The target is zebrafish WD repeat domain-containing protein 83 (wdr83): MAFPQPRPQAPQLPQHLWRTVDCQQGAVRAVRFNADGNYLLTCGSDKSLKLWSVSRGTLLKTYSGHGYEVLDADGSYDNSQLCSCSSDKTVILWDVASGQVTRKLRGHAGKVNCVQFNEEATVMLSGSIDGTVRCWDTRSRRMEPIQILDESQDGISSLKVSEHELLTGSVDGRVRRYDLRMGQLQVDYIGSPITCVCFSRDGQCTLSSSLDSTVRLLDKSTGEMLGEYSGHVNKGYKLDCCLTDKDTHVLSCSEDGHVYYWDLVEGSLTLKLPVGKAVVQSLSFHPTEPRLLTSMEGRVQVWGAEPEDAAENES

The starting binder is a nanobody: QVQLVETGGGLVQPGGSLRLSCTASGFTFSTYAMNWVRQAPGKGLEWLSGISSGGSYTSYADSVKGRFTISRDNAKNTLYLQMNSLQPDDTAVYFCARDSGWDEYYGSYFDYWGQGTQVTVSS

Predicted starting complex, target first:
């Protein structure tokens, strides 16, 4: 059956609940899509990391090995490895299929708040309350970091890797961007403890959230503030922020139980998504589709741009 | 073994000042956020103030904002609370508390406490 080419539409936003997953991990400190968006990771205060199918909402595997809460996790591009970080001061590299610990990396002097693979999964990067970012070679059996970045004057709260760039957020109120090949560093002063950082999808902007209940969009090359988004509550929690799959809207978690959406360009509030009655602690946006993960207490929810039951049954 | 020892409490008149100290040992002090908490007679625990591990940011309960100042000296493994304009309702046992390894972003949870020091404000 052939249809005419559809008219251009306004960007669709994930506002329709598709699934609720009761993770049974205590509080879920972080929720993350894997690289292709088909799987999700849940980081539990019960010390567990779990891998789930997004489409089916089913548990695929539980990873046990951390001594305290799991605070963040990431999956490699090829789905063969996971990394995770914990209040136990370690970073763990996991084999996805077997569930076994490949490496348990020590060296941070305090809890490890964030972890991510680089694009090729040859390096893991971790950020800690000890104020350092540590770079670990995934292919080596050596247990020492290949690089330690210690420019921050207080704890690291968030990091993101894009190509050869590392973006970090610190409690010292600064967003730092490192060129990992050239060793160059650019610093943008926000003035309030940073809770989350990310790149725009087109790579031209950086986004940061901070404890002054404000999300800020900066031009990556000049450091000029392009946008400022407020009205949510972020006063005491490491809350996530992000951009939509097509860079049309800014999102933030909030302590009031909502996810806030602002129009990127106009800065106006577009949607105040009611998730529940507790702190919305983490979110993750699908890499290519309008689909959102949220965590609130021990529950993860999957949100889509259309009601799930809008799919037609064909007989 | 983790130890936190508070000193500097005592009897003071209304409007007076005290400086509390908390000396830490048995852990890497500079990698933990620290807090002051008090318990008035017959009342529950009241969080007063917190400070980040590097000392870059501080926070205060509304009841003490403007009168109390938290600080730390990571070279001396010591946490401080400067208390000014003390009132009788500031009478309490004051505790130094270490953040549990949850960071301040997930809601405070304190895994180690000092023994406390008594502050009495009376005319």
């Amino acid at each position: 059956m052939a249809f005419p080419q559809p008219r251009p539409q306004a960007p669709q936003l994930p506002q329709h609940l598709w699934r609720t997953v009761d993770c049974q991990q205590g509080a879920v400190r972080a929720v993350r899509f894997n690289a292709d968006g088909n799987y999700l990771l849940t980081c539990g205060s019960d010390k567990s990391l779990k891998l789930w199918s997004v489409s089916r909402g089913t548990l695929l595997k539980t990873y046990s090995g951390h001594g305290y809460e799991v605070l963040d996790a990431d999956g490699s591009y090829d789905n063969s490895q996971l990394c995770s970080c914990s209040s136990d001061k370690t970073v763990i590299l996991w084999d996805v299929a077997s569930g076994q610990v490949t490496r348990k990396l020590r060296g941070h002097a305090g809890k490890v708040n964030c972890v991510q693979f680089n694009e090729e999964a040859t390096v893991m990067l971790s950020g800690s309350i000890d104020g350092t970012v540590r770079c670990w070679d995934t292919r080596s059996r050596r247990m020492e970091p290949i690089q330690i970045l210690d420019e921050s004057q207080d704890g690291i709260s968030s990091l993101k890797v894009s190509e050869h760039e590392l973006l970090t957020g610190s409690v010292d109120g600064r967003v730092r961007r490192y060129d990992l090949r050239m060793g160059q560093l650019q610093v943008d002063y926000i003035g309030s403890p940073i809770t989350c950082v990310c790149f725009s999808r087109d790579g031209q902007c950086t986004l940061s959230s901070s404890l002054d209940s404000t999300v800020r969009l900066l031009d990556k090359s000049t450091g000029e503030m392009l946008g400022e988004y407020s009205g949510h509550v972020n006063k005491g929690y490491k809350l996530d922020c992000c951009l939509t799959d097509k860079d049309t809207h800014v999102l933030s978690c909030s302590e009031d139980g909502h996810v806030y959406y602002w129009d990127l360009v106009e800065g106006s509030l577009t949607l105040k998504l009611p998730v529940g009655k507790a702190v919305v602690q983490s979110l993750s946006f699908h890499p290519t589709e309008p689909r959102l993960l949220t965590s609130m207490e021990g529950r993860v929810q999957v949100w889509g741009a259309e009601p799930e039951d809008a799919a037609e049954n064909e007989s | 073994q983790v130890q936190l020892v508070e000193t500097g409490g005592g009897l003071v008149q209304p409007g007076g000042s005290l400086r509390l100290s908390c000396t830490a040992s048995g852990f890497t002090f500079s990698t933990y956020a620290m807090n002051w908490v008090r318990q008035a007679p017959g009342k529950g625990l009241e969080w007063l103030s917190g400070i980040s591990s590097g000392g870059s940011y501080t926070s205060y309960a509304d009841s003490v904002k403007g009168r109390f100042t938290i600080s730390r000296d990571n070279a001396k493994n010591t946490l401080y609370l400067q208390m000014n304009s003390l009132q009788p309702d500031d009478t309490a046992v004051y505790f130094c508390a270490r953040d549990s390894g949850w960071d301040e972003y997930y809601g405070s949870y304190f895994d180690y406490w000092g023994q406390g020091t008594q502050v009495t404000v009376s005319s």

Residues are numbered sequentially along each chain, not by an antibody scheme. The target site spans strands and loops. It offers nonpolar surface at I129, V171, P193, L211 and Y237, positive charges at R29, K111 and K238, and negative charges at E69, D130, D154 and D172. All structures and changes in binding here come from computation, not experiment. The starting nanobody, our first lead, has no reliably predicted position on the target.

The first mutant, W102Y in CDR3, is flagged as a possible no-op for predicted affinity. One aromatic side chain replaces another, and neither version docks convincingly, so there are no contacts to compare. The starting design remains the current lead.

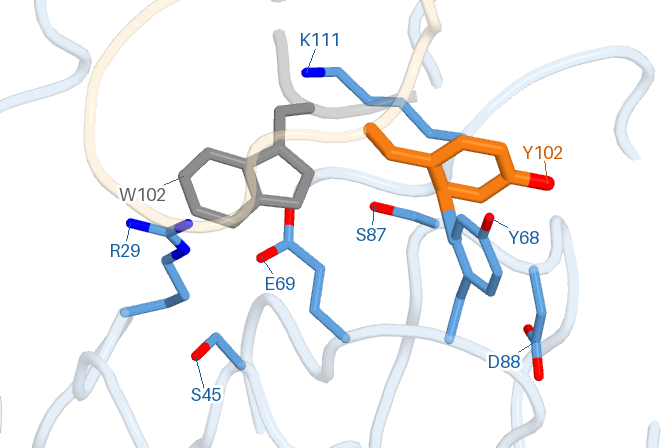
W102Y with target R29, Y68, E69 and K111, showing the old side chain in gray, the new one in orange and target residues in blue. Here and below, any dashes link polar atoms that lie close in one sampled model; a bond that most other predictions lack is treated as absent in the text.

Relative to the current lead, W102M with D103W is predicted to strongly favor complex formation. A defined pose appears, in which binder W103 lies against target V171, T195, L211 and K238, while binder M102 only grazes target G236. A broad indole ring plausibly suits this largely nonpolar patch better than a small, charged aspartate, though the effects of the two mutations cannot be separated. Both are carried forward.

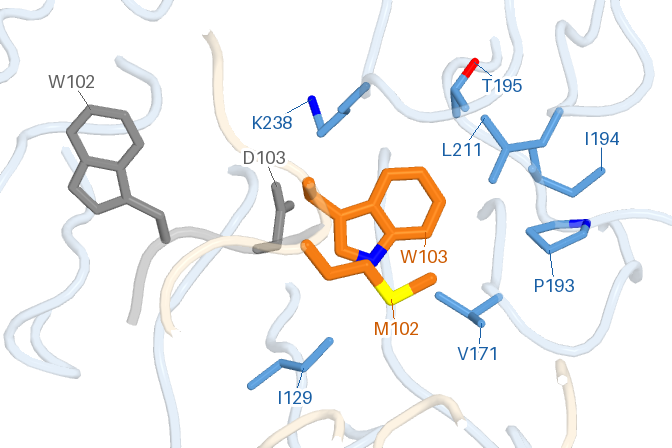
W102M and D103W with target V171, T195, L211 and K238.

Against the current lead, the M102L mutant loses slightly on predicted affinity. Leucine reaches target I129 and K238, but the neighboring binder W103 gives up target V171 and K238. The branched side chain may compete with the tryptophan for room, so a mutation's neighbors deserve checking too. Methionine stays.

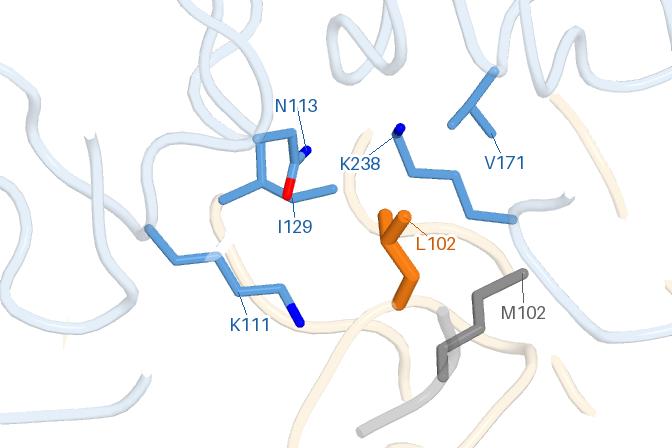
M102L with target I129, V171 and K238.

The combination of S56T in CDR2 with G101D, Y105M and S108G in CDR3 is flagged for a possible gain in predicted affinity. Binder T56 keeps serine's hydrogen bonds to target D154 and its packing against D154 and D172, and also reaches target Q153. Where binder G101 only brushed target K111, D101 forms a salt bridge with it. Binder M105 rests on target Y237, whereas the tyrosine met target R29 and Q281. Binder position 108 makes no lasting contact either way, and M102 now settles against target V171.

The new charge pair is an attractive explanation, but no mutation is tested alone here. All four enter the current lead.

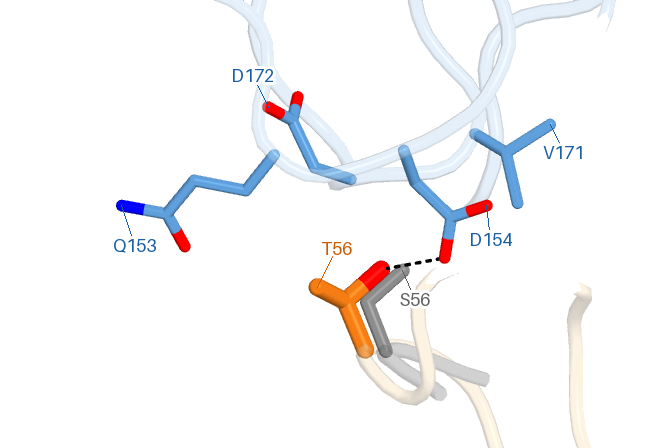
S56T with target Q153, D154, V171 and D172.

Relative to the current lead, D101W with W103E is predicted to strongly disfavor complex formation. Binder position 101 trades its salt bridge for packing against target Y68. Binder W103 had covered target S157, V171, T195, L211, Y237 and K238, whereas E103 offers only a backbone hydrogen bond to target K111, and the pose shifts. Swapping the acidic and aromatic positions probably deprives each of its natural partner. Neither mutation is kept.

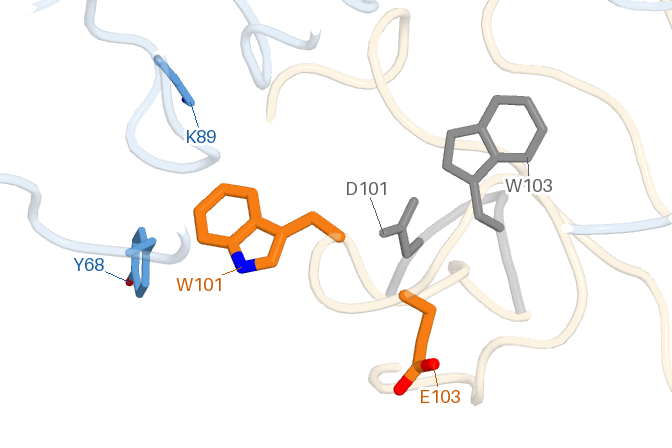
D101W and W103E with target Y68 and K89, the old binder overlaid on the new pose.

Against the current lead, the R98K mutant loses on predicted affinity. Neither side chain at this position at the base of CDR3 steadily touches the target, yet binder W103 loses target S157 and V171, while binder D101 gains some packing. Arginine may help shape the loop, although direct contacts do not explain the result. R98 is retained.

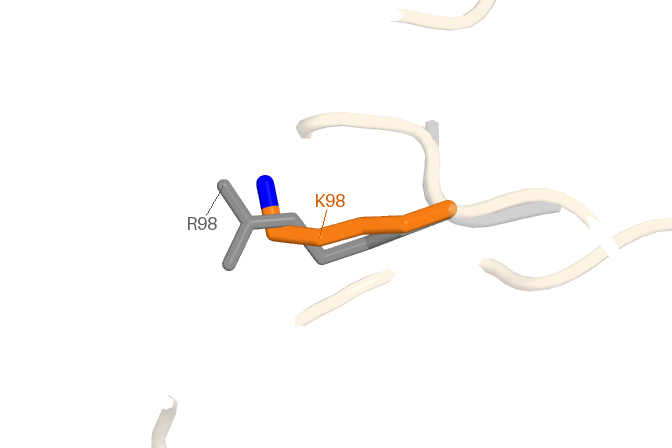
R98K, with no target residue near enough to be drawn.

M102E is flagged for a possible loss of predicted affinity. Methionine lay against target V171, whereas glutamate leans on target K111 and hydrogen-bonds to its backbone. The pose shifts, and binder W103 comes away from target T195, L211 and Y237. The new polar contact seems a poor exchange for that packing, and the current lead stands.

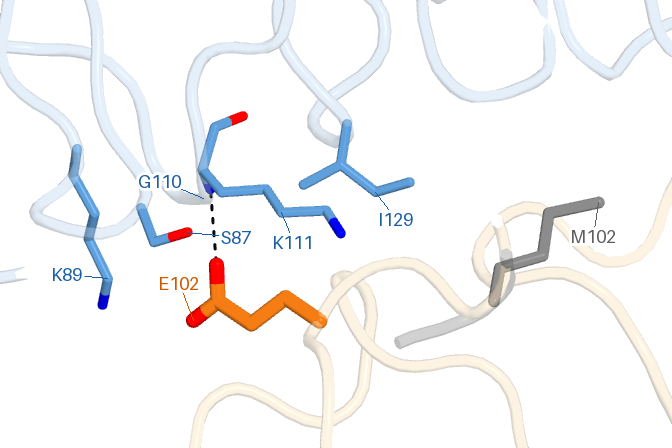
M102E with target G110, K111 and I129, the old binder overlaid on the new pose.

Relative to the current lead, pairing S100P with M102E is expected to disfavor complex formation. Proline preserves the backbone hydrogen bond from binder position 100 to target K111. Binder E102 touches target I129 and V171 but sits near the negative charge of target D154, and binder D101 loses its salt bridge. Charge repulsion may contribute, and the proline does not rescue the glutamate. Both are discarded.

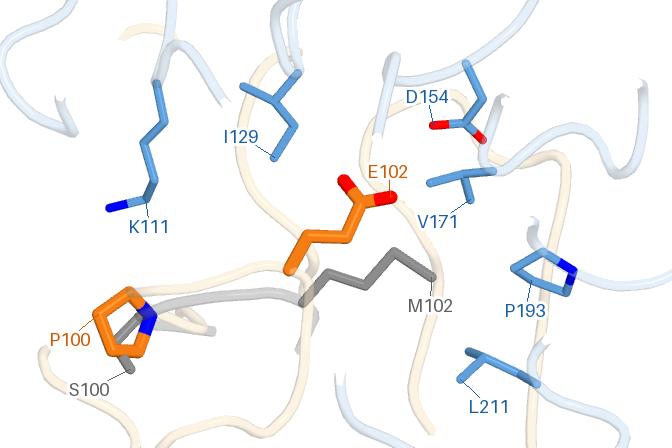
S100P and M102E with target K111, I129, D154 and V171.

Against the current lead, the CDR3 mutant carrying Y106P and Y109S wins slightly on predicted affinity. Binder Y106 lay against target A27 and R29, while P106 meets target Y237, which binder W103 releases. Binder position 109 has no stable contact before or after. Elsewhere, binder T31 gains a hydrogen bond to the backbone of target A109, and binder S53 gains packing against target I129. Proline restricts the backbone and often sits well on aromatic rings, which may help here, though its share is not isolated. Both mutations are carried forward.

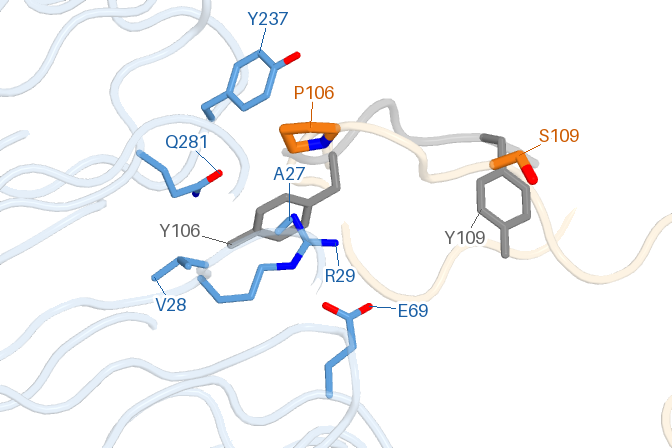
Y106P and Y109S with target A27, R29 and Y237.

M102E with M105L is flagged for a possible large loss of predicted affinity. Binder position 102 leaves target V171 and P193 for I129, again placing a carboxylate near target D154. Binder position 105 moves from target R29 to K235 and G236, and the recently gained contacts of binder T31 and S53 disappear. Repulsion and a rearranged loop could both be at work. The current lead is unchanged.

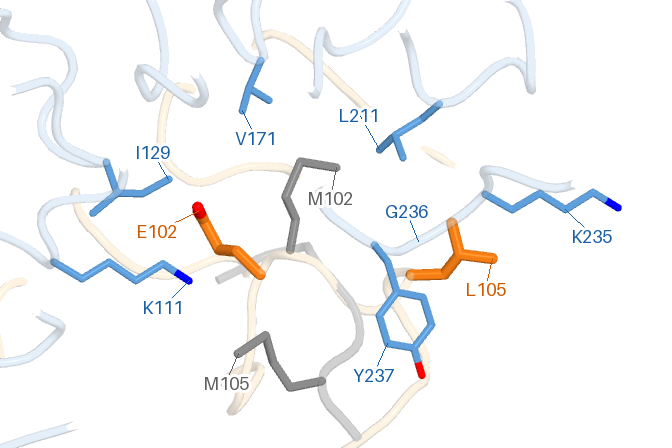
M102E and M105L with target I129, V171, K235 and G236.

Relative to the current lead, S30R and A33W in CDR1 with S59Y in CDR2 seem to leave predicted complex formation about the same. None of the original residues held a steady contact. Now binder W33 meets target V171, R30 skims target A109 and D130, and Y59 stays unengaged. Binder D101 gains a salt bridge to target R29, but it also approaches the acidic target E69 and loses packing on target K111 and I129. Gains and losses may cancel, and the mutations are not adopted.

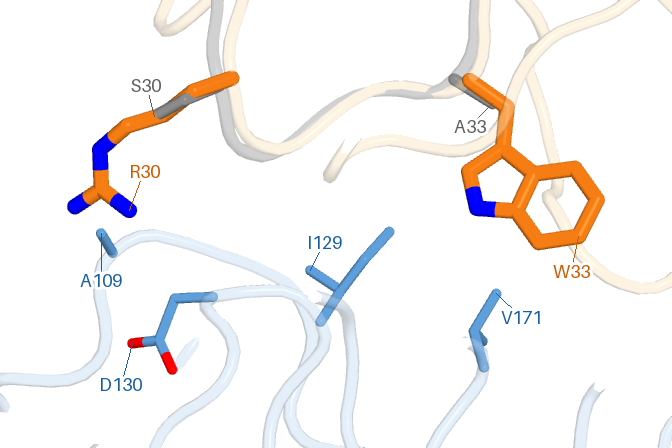
S30R and A33W with target A109, I129, D130 and V171.

Against the current lead, which now carries P106 and S109, M102E alone loses on predicted affinity. Packing on target V171 and P193 again gives way to contact with I129 and an unfavorable approach to target D154. The setback is smaller than when M105L accompanied it, suggesting that leucine added a cost of its own in that pairing. M102 stays.

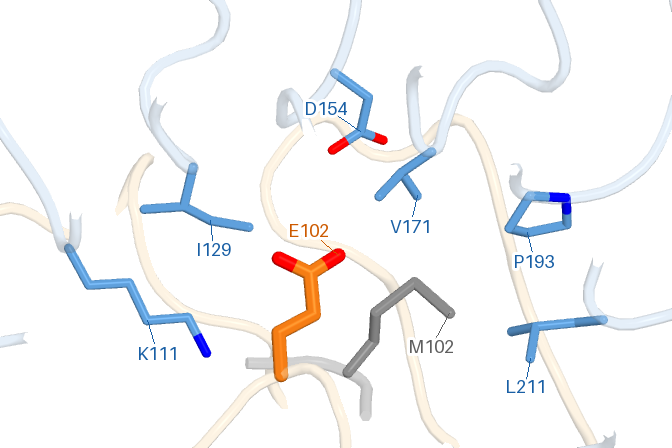
M102E with target I129, D154, V171 and P193.

The mutant combining T56Q, D101W and P106H is flagged for a possible large loss of predicted affinity. It replaces the threonine that hydrogen-bonds to target D154, the aspartate paired with target K111 and the proline resting on target Y237. The binder can no longer be placed reliably, so there are no new contacts to interpret. Larger side chains may not fit at these positions, but no single one can be blamed. None is kept.

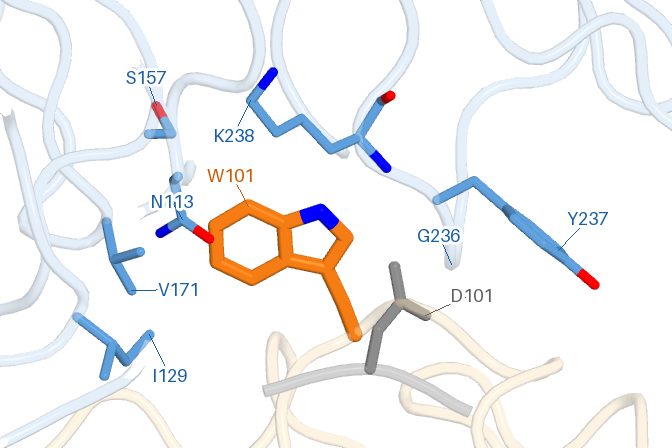
D101W with target I129, V171, Y237 and K238, the old binder overlaid on the new pose.

Relative to the current lead, S30R alone is predicted to disfavor complex formation. Serine made no lasting contact, and arginine only brushes target A109 and D130. Meanwhile binder T31 loses its hydrogen bond to target A109, and binder D101 loses its salt bridge and packing with target K111. Those indirect losses may explain the outcome, and A33W or S59Y may have offset the arginine's cost earlier. S30 is retained.

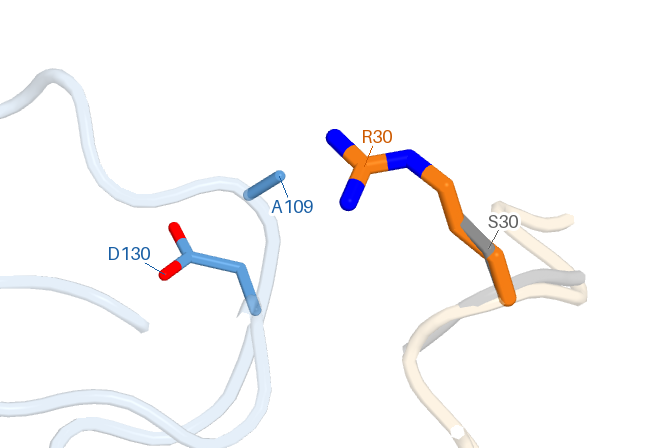
S30R with target A109 and D130.

The best design overall carries S56T, G101D, W102M, D103W, Y105M, Y106P, S108G and Y109S. It has a confidently modelled interface and is predicted to bind far better than the start.

Its sequence is: QVQLVETGGGLVQPGGSLRLSCTASGFTFSTYAMNWVRQAPGKGLEWLSGISSGGTYTSYADSVKGRFTISRDNAKNTLYLQMNSLQPDDTAVYFCARDSDMWEMPGGSFDYWGQGTQVTVSS

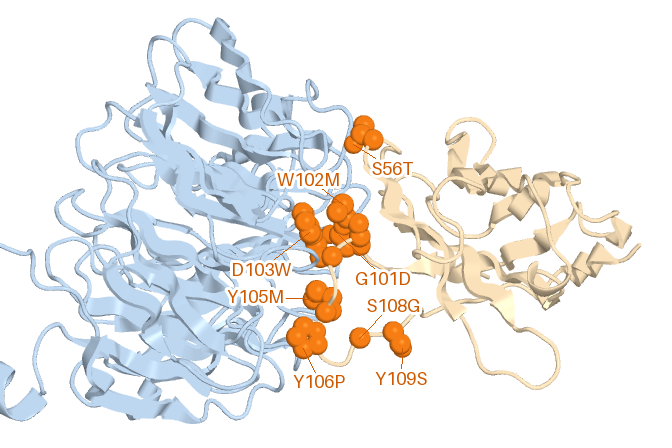
The whole final complex, with the target in pale blue, the binder in pale orange and the side chains that differ from the start as orange spheres.

For this target, the predictions favor a nonpolar center in CDR3: a large aromatic at binder position 103, spread over target S157, V171, P193, T195, L211 and K238, and a flexible, uncharged methionine at 102 against target V171 and P193. Beside them, they favor an aspartate at 101 to pair with target K111. Further along the binder loop, E104 makes a backbone hydrogen bond with target G236, M105 meets target R29, and a compact P106 rests on target Y237.

The modelled interface also draws on small or hydroxyl-bearing residues at binder positions 52 to 56, which surround target D154 with hydrogen bonds. Binder Y57 covers target P193 and L211, and binder T31 holds the backbone of target A109.

The predictions argue against glutamate at binder position 102, against combinations that put tryptophan at 101 or remove it from 103, and against R98K or a lone S30R. They tend to favor preserving the central packing and the salt bridge over adding contacts that disturb them.